Designing an antibody Fv against a Shewanella nuclear transport factor 2 family protein

The target is a nuclear transport factor 2 family protein from Shewanella, or possibly one domain of it.

Target sequence (residues written without a prefix): MVALPRVIQQYFKAVNQRDMSLFNTCMAADIQVQDEGETHQGIANVQAWQQASIARYQHRCHGISWRQQQTLWYVDTVVTGEFSASPLTLTIVFTLAQQLITQMEFR

Starting Fv (heavy chain H: and light chain L:, each numbered sequentially): VH: EVHLLESGGNLVQPGGSLRLSCAASGFTFSLYIMSWVRQAPGKGLEWVSGVNHDGSRTDYADAVKGRFTITRDNSKNTLYLQMNSLRAEDTAIYYCAKAKSRFGISAFYSWGQGTLVTVSS VL: DIQMTQSPSSLSASVGDRVTITCQASQDIKDYLAWYQQKPGKAPELRIYDATNLRTGVPSRFSGSGSGTDFTFTISSLQPEDIATYYCQQYYSSLLTFGPGTKVDIK

All structures and binding effects described here come from computation rather than measurement.

Trial 1 applies H:L31I/L:R55Q to the starting design, the initial reference, and is predicted to impair binding severely. H:L31 in CDR-H1 only grazes L88, T89 and R107, and L:R55 in CDR-L2 only grazes E38. The mutant cannot be placed reliably on the target, and such marginal contacts do not explain why. The reference stays.

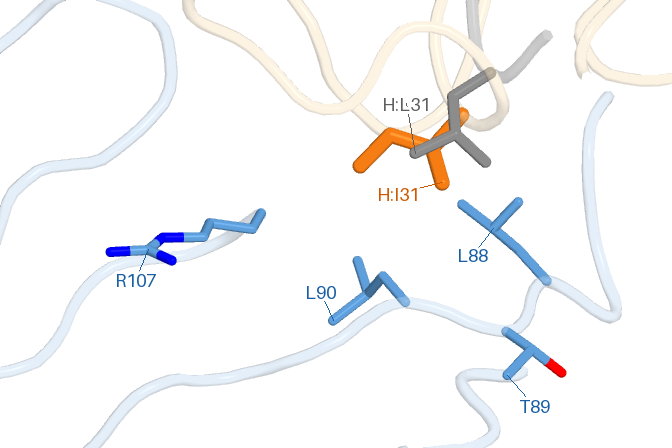
H:L31I near L88, T89, L90 and R107, with the old side chain in gray, the new one in orange and target residues in blue. The close-ups each come from a single predicted structure, whose polar contacts are dashed; a bond that most other predictions lack is treated as absent in the text.

Trial 2, L:Y49R/L:D50G, gives a large predicted loss. In the reference, the framework residue L:Y49 lies against E38, and L:D50 in CDR-L2 forms a salt bridge with the helix residue R56. Glycine has no side chain to offer R56, and arginine replaces a flat ring with a flexible charge. Either might matter, but no dependable complex emerges to show which.

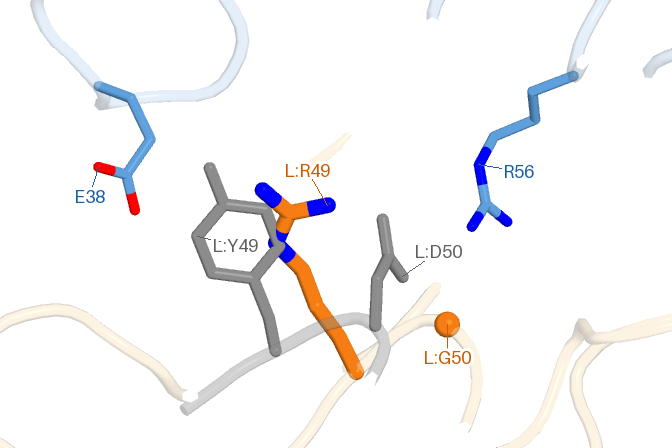
L:Y49R/L:D50G with target residues E38 and R56.

In trial 3, H:Y109F/L:D50S, predicted affinity decreases sharply. H:Y109 in CDR-H3 rests on G37 and loses only its hydroxyl, while serine is shorter than the aspartate that pairs with R56. Serine may fail to reach the arginine, although the binding mode is too uncertain to confirm this.

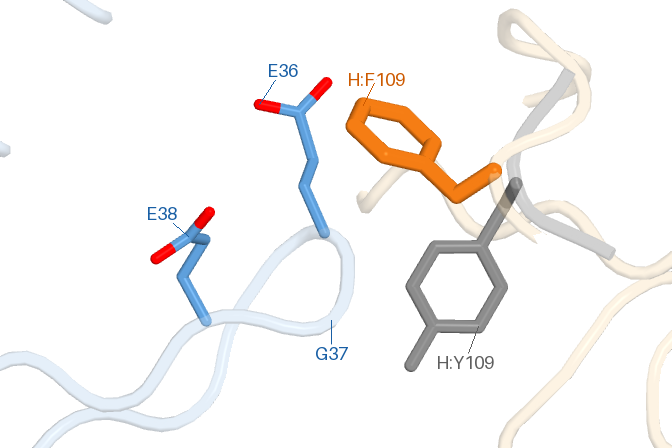
H:Y109F with target residues E36, G37 and E38.

Trial 4 introduces H:K100M/L:Y32W, and the modelled interface deteriorates badly. H:K100 in CDR-H3 hydrogen-bonds to the E36 backbone, lies along E38 and forms a salt bridge with it. Methionine is similar in shape but lacks the charged amine that suits this acidic patch. Tryptophan also enlarges the CDR-L1 ring that meets R56. The mutant has no well-defined placement, and the two effects cannot be separated.

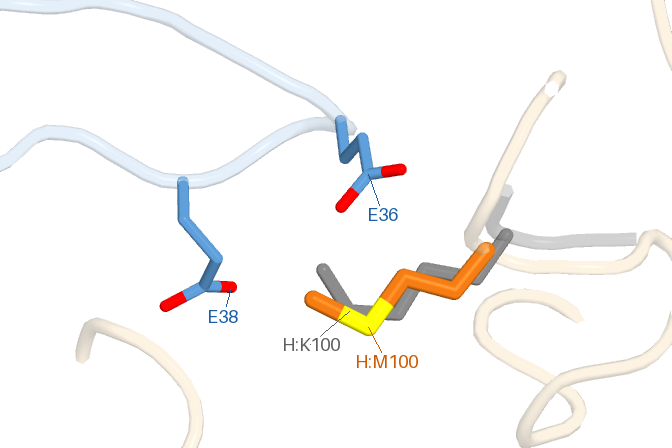
H:K100M with target residues E36 and E38.

Trial 5, H:F103Y/H:Y109S, is predicted to improve binding. H:F103 in CDR-H3 sits among Y57, V79, F83 and L88, a largely hydrophobic cluster. Tyrosine keeps Y57, F83 and L88 but gives up V79 and a backbone hydrogen bond with S84. Serine at H:109 leaves G37, while L:R55 gains a salt bridge with E38. That new pairing may outweigh the lost contacts, though neither mutation can be credited alone. Both are carried forward in the new reference.

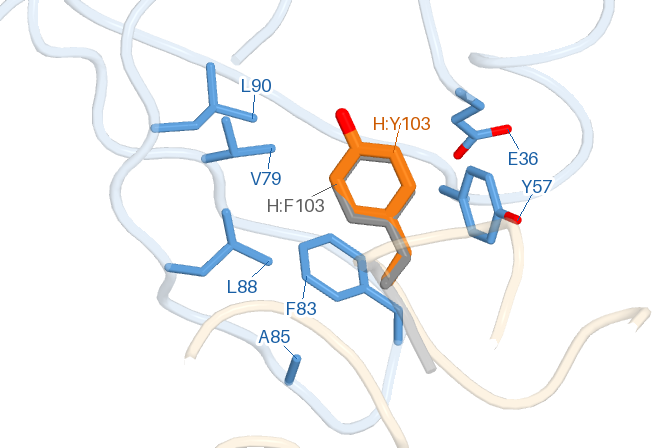
H:F103Y with target residues Y57, V79, F83, A85, L88 and L90.

Trial 6 tests H:Y103F/L:R55W, which is predicted to diminish binding. Phenylalanine recovers V79 and makes backbone hydrogen bonds with S84 and A85. Tryptophan lies against G37 and E38 but cannot keep the arginine's salt bridge. H:K100 trades its E36 backbone bond and close fit to E38 for a salt bridge with E36, and L:T56 loses a backbone bond to E38. The weaker hold on E38 plausibly outweighs the contacts added elsewhere, and the reference stands.

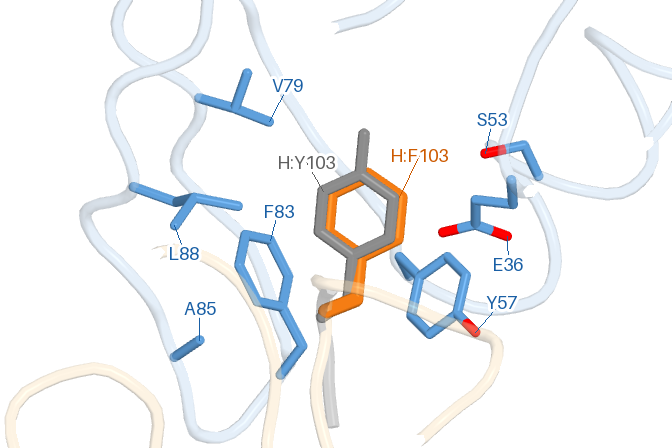
H:Y103F with target residues Y57, V79, F83, A85 and L88.

With H:H53R/H:K100Q in trial 7, the predicted loss is large. H:H53 in CDR-H2 rests against A85, whereas arginine only brushes A85 and L88. Glutamine at H:100 is neutral and shorter than lysine, and it makes just fleeting contact with E36 and E38. Both sites loosen, with the missing salt bridge and hydrogen bond likely contributors.

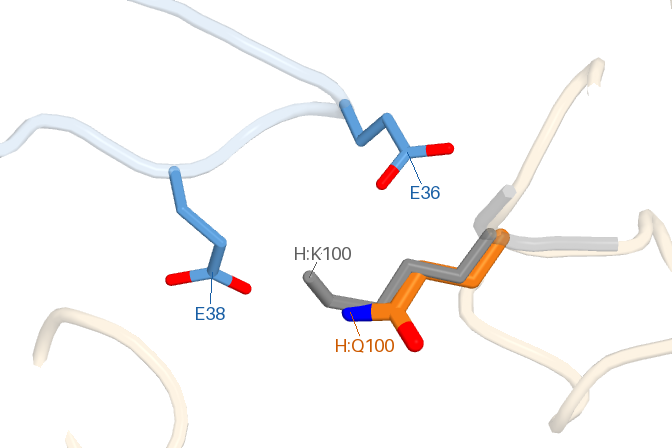
H:K100Q with target residues E36 and E38.

Trial 8, H:G104P/L:T56R, is predicted to impair binding greatly. L:T56 in CDR-L2 fits against E38, hydrogen-bonds to it through both backbone and side chain, and also bonds to the T39 backbone. Arginine complements E38 in charge but may be too long for this close arrangement. Proline could also distort CDR-H3 where H:G104 skims S84. With no trustworthy model of the complex, both explanations are tentative.

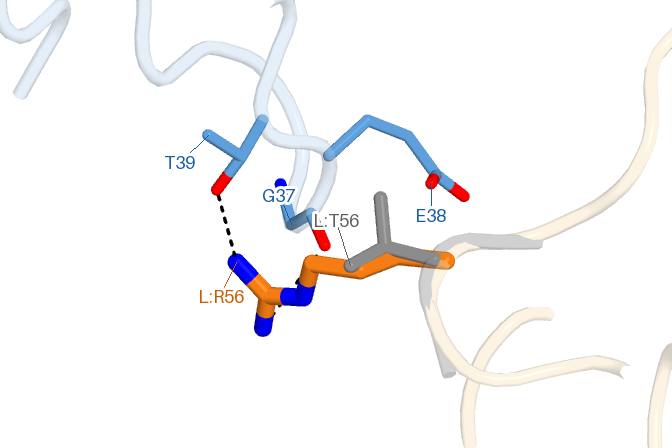
L:T56R with target residues G37, E38 and T39.

Predicted affinity decreases in trial 9, H:L31F/H:G104D. Phenylalanine at H:31 only grazes R107, while aspartate at H:104 adds contact with F83 and S84 and a hydrogen bond to S84. The rest of CDR-H3 rearranges: H:Y103 bonds to D35 and H:R102 to the R107 backbone, but H:R102 loses its D35 salt bridge and L90 contact, and H:S101 loses its bond to Y57. The new local contacts apparently do not repay the wider changes.

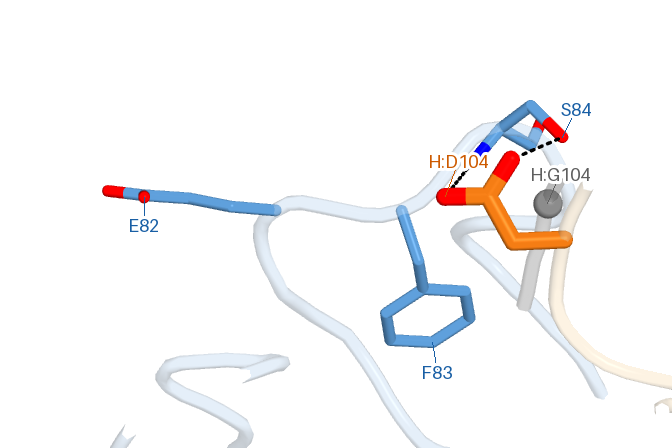
H:G104D with target residues E82, F83 and S84.

Trial 10 makes H:S101I/L:T56S, and the modelled interface deteriorates sharply. The H:S101 hydroxyl in CDR-H3 hydrogen-bonds to E36 and Y57, which the bulkier, nonpolar isoleucine side chain cannot do. Serine at L:56 keeps a hydroxyl but lacks the methyl group that may help seat threonine against E38. The mutant's position on the target is unresolved, so these are chemical inferences only.

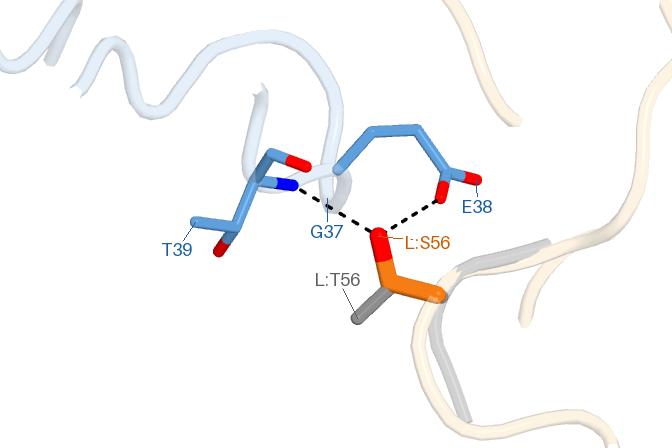
L:T56S with target residues G37, E38 and T39.

Trial 11, H:K100Y/H:Y103K, brings a large predicted loss. Tyrosine at H:100 touches E36 and E38 without the lysine's salt bridge or hydrogen bond. Lysine at H:103 keeps Y57 and F83 and gains backbone bonds with S84 and A85, but loses L88. The swap puts a ring in the acidic patch and a charge in the hydrophobic cluster, probably a poor match at both.

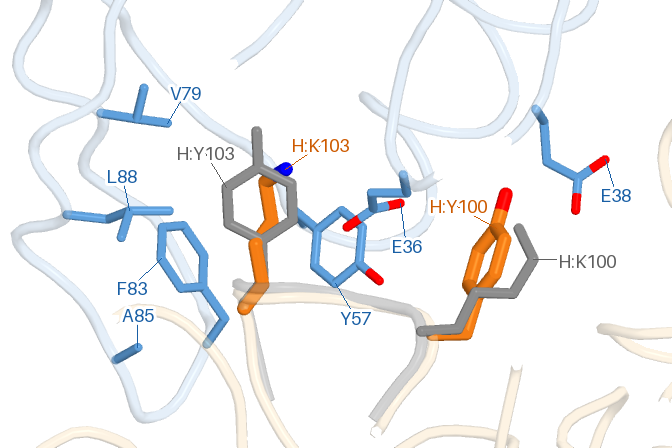
H:K100Y/H:Y103K with target residues E36, E38, Y57, V79, F83 and L88.

Trial 12, H:L31Y/L:D50N, is predicted to boost binding. Tyrosine at H:31 makes no lasting target contact. Asparagine at L:50 replaces the salt bridge to R56 with a hydrogen bond and close contact, suggesting that an aspartate-sized polar group suffices without the charge. H:R102 gives up D35 and L90 for hydrogen bonds to the T89 and R107 backbones, and H:Y103 gains V79. This reseating of CDR-H3 may contribute, but cannot be assigned to either mutation. Both join the reference.

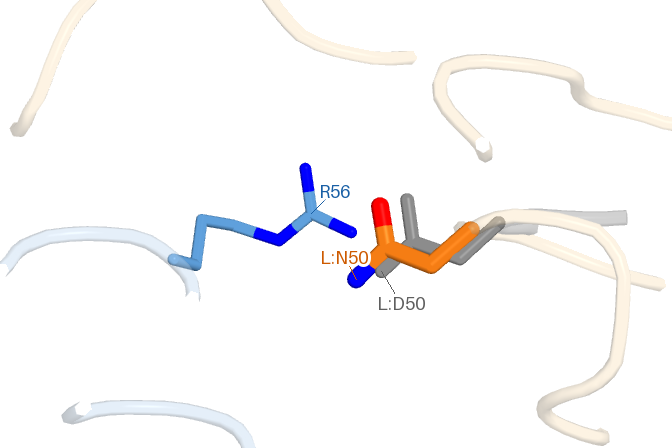
L:D50N with target residue R56.

In trial 13, H:K100L/L:T56S, predicted affinity decreases steeply. Leucine only skims E36 and serine only skims E38, so both residues lose their hydrogen bonds and the lysine's salt bridge disappears. H:R102 picks up L90 and R107, but H:S101 loses Y57 and H:Y103 loses V79. Releasing two holds on E38 at once is the likely cause.

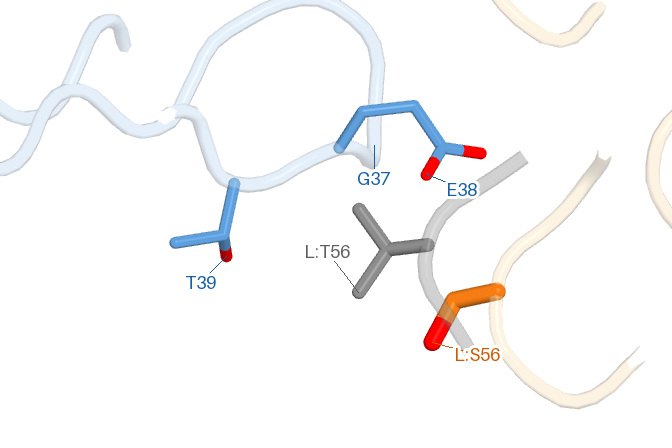
L:T56S with target residues G37, E38 and T39.

Trial 14 tries H:K100R/L:N50Y and is predicted to diminish binding substantially. Arginine keeps the positive charge and the bond to the E36 backbone, but forms its salt bridge with E36 and leaves E38. Tyrosine at L:50 touches R56 without a hydrogen bond, and L:Y32 loses that arginine. The contacts of H:S101 with Y57 and H:Y103 with V79 go as well. Both larger side chains may disturb a close fit.

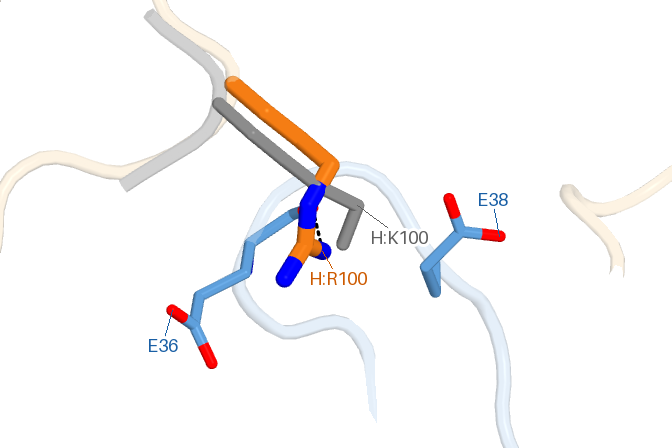
H:K100R with target residues E36 and E38.

Trial 15, H:S101N/L:D31E, results in a large predicted loss. H:S101 bridges E36 and Y57, and L:D31 in CDR-L1 forms a salt bridge with R56. Each replacement preserves polarity or charge but adds length, which these sites may not accommodate. The modelling settles on no clear complex, so either could be responsible.

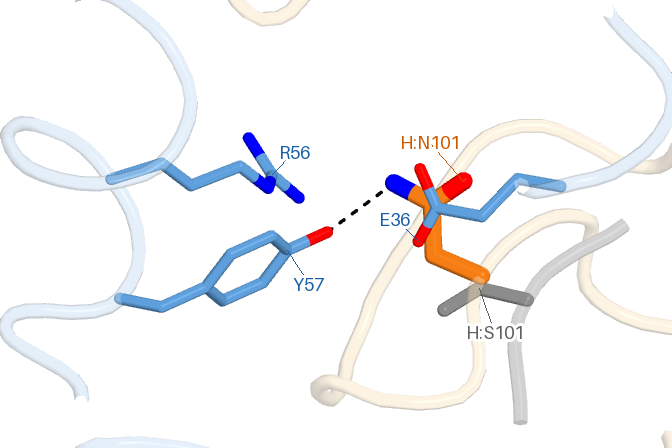
H:S101N with target residues E36, R56 and Y57.

Trial 16, H:N52D/H:Y103F, leaves predicted binding essentially unchanged. Neither residue at H:52 in CDR-H2 steadily contacts the target. Phenylalanine retains the tyrosine's contacts with Y57, V79, F83, L88 and L90 and its backbone bond with A85, and adds a bond to S84. H:K100 gains a salt bridge with E36 while H:S101 loses its bond to Y57. The ring at H:103 appears to matter more than the hydroxyl. The reference is kept.

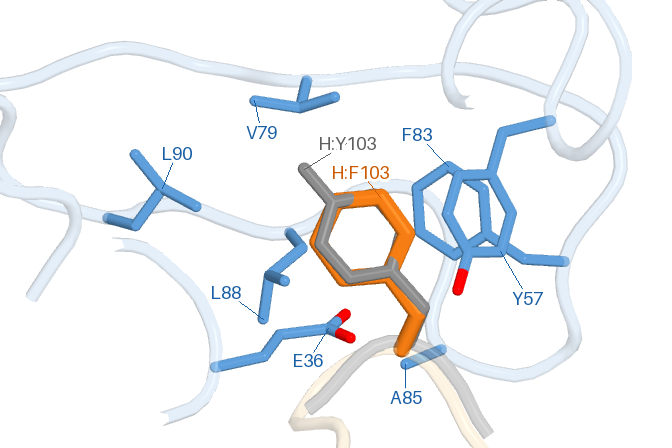
H:Y103F with target residues Y57, V79, F83, A85, L88 and L90.

Trial 17, H:R57E/H:K100Q, is predicted to impair binding heavily. H:57 in CDR-H2 has no stable target contact before or after. Glutamine at H:100 manages a hydrogen bond to E38 but loses the salt bridge and the E36 backbone bond, while H:S101 loses Y57 and H:Y103 loses V79. Losing the lysine is the likelier cause, although the charge reversal at H:57 could act indirectly.

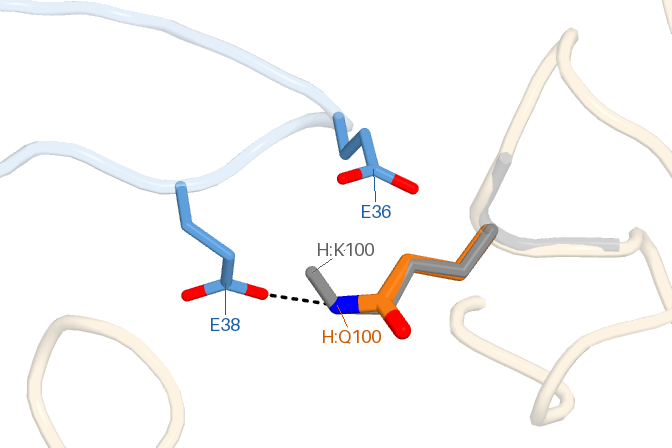
H:K100Q with target residues E36 and E38.

The best design is the reference from trial 12, carrying H:L31Y/H:F103Y/H:Y109S/L:D50N. Its interface is modelled with confidence, and it shows a large predicted gain over the start.

Final Fv: VH: EVHLLESGGNLVQPGGSLRLSCAASGFTFSYYIMSWVRQAPGKGLEWVSGVNHDGSRTDYADAVKGRFTITRDNSKNTLYLQMNSLRAEDTAIYYCAKAKSRYGISAFSSWGQGTLVTVSS VL: DIQMTQSPSSLSASVGDRVTITCQASQDIKDYLAWYQQKPGKAPELRIYNATNLRTGVPSRFSGSGSGTDFTFTISSLQPEDIATYYCQQYYSSLLTFGPGTKVDIK

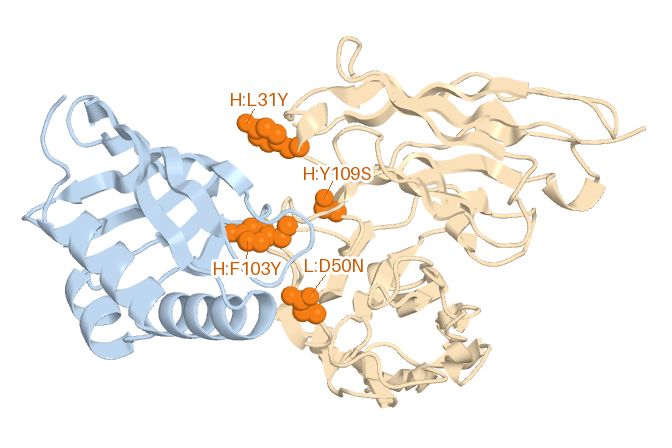
The final complex, with the target in pale blue, the binder in pale orange and side chains that differ from the start as orange spheres.

The predictions favor a binder that holds three parts of this target, with the caveat that mutations were only tested in pairs. At the acidic stretch from E36 to T39, they favor lysine at H:100, a small hydroxyl at H:101, threonine at L:56 and the L:Y49 ring against E38. Every design that replaces one of these shows a large predicted loss, even with changes as conservative as lysine to arginine or threonine to serine.

In the cluster of Y57, V79, F83, L88 and L90, they favor an aromatic ring at H:103, either tyrosine or phenylalanine, with H:R102 alongside bonding to the T89 and R107 backbones. Around R56, they favor aspartate at L:31, tyrosine at L:32 and a compact polar partner at L:50, where asparagine appears in the best design and aspartate also works in the models. H:31 and H:109 need no steady target contact.

The changes to avoid, on these predictions, are those that loosen the hold on E38, put a charge at H:103, replace H:G104 with proline or aspartate, enlarge H:101, or give L:50 a much smaller or much larger side chain.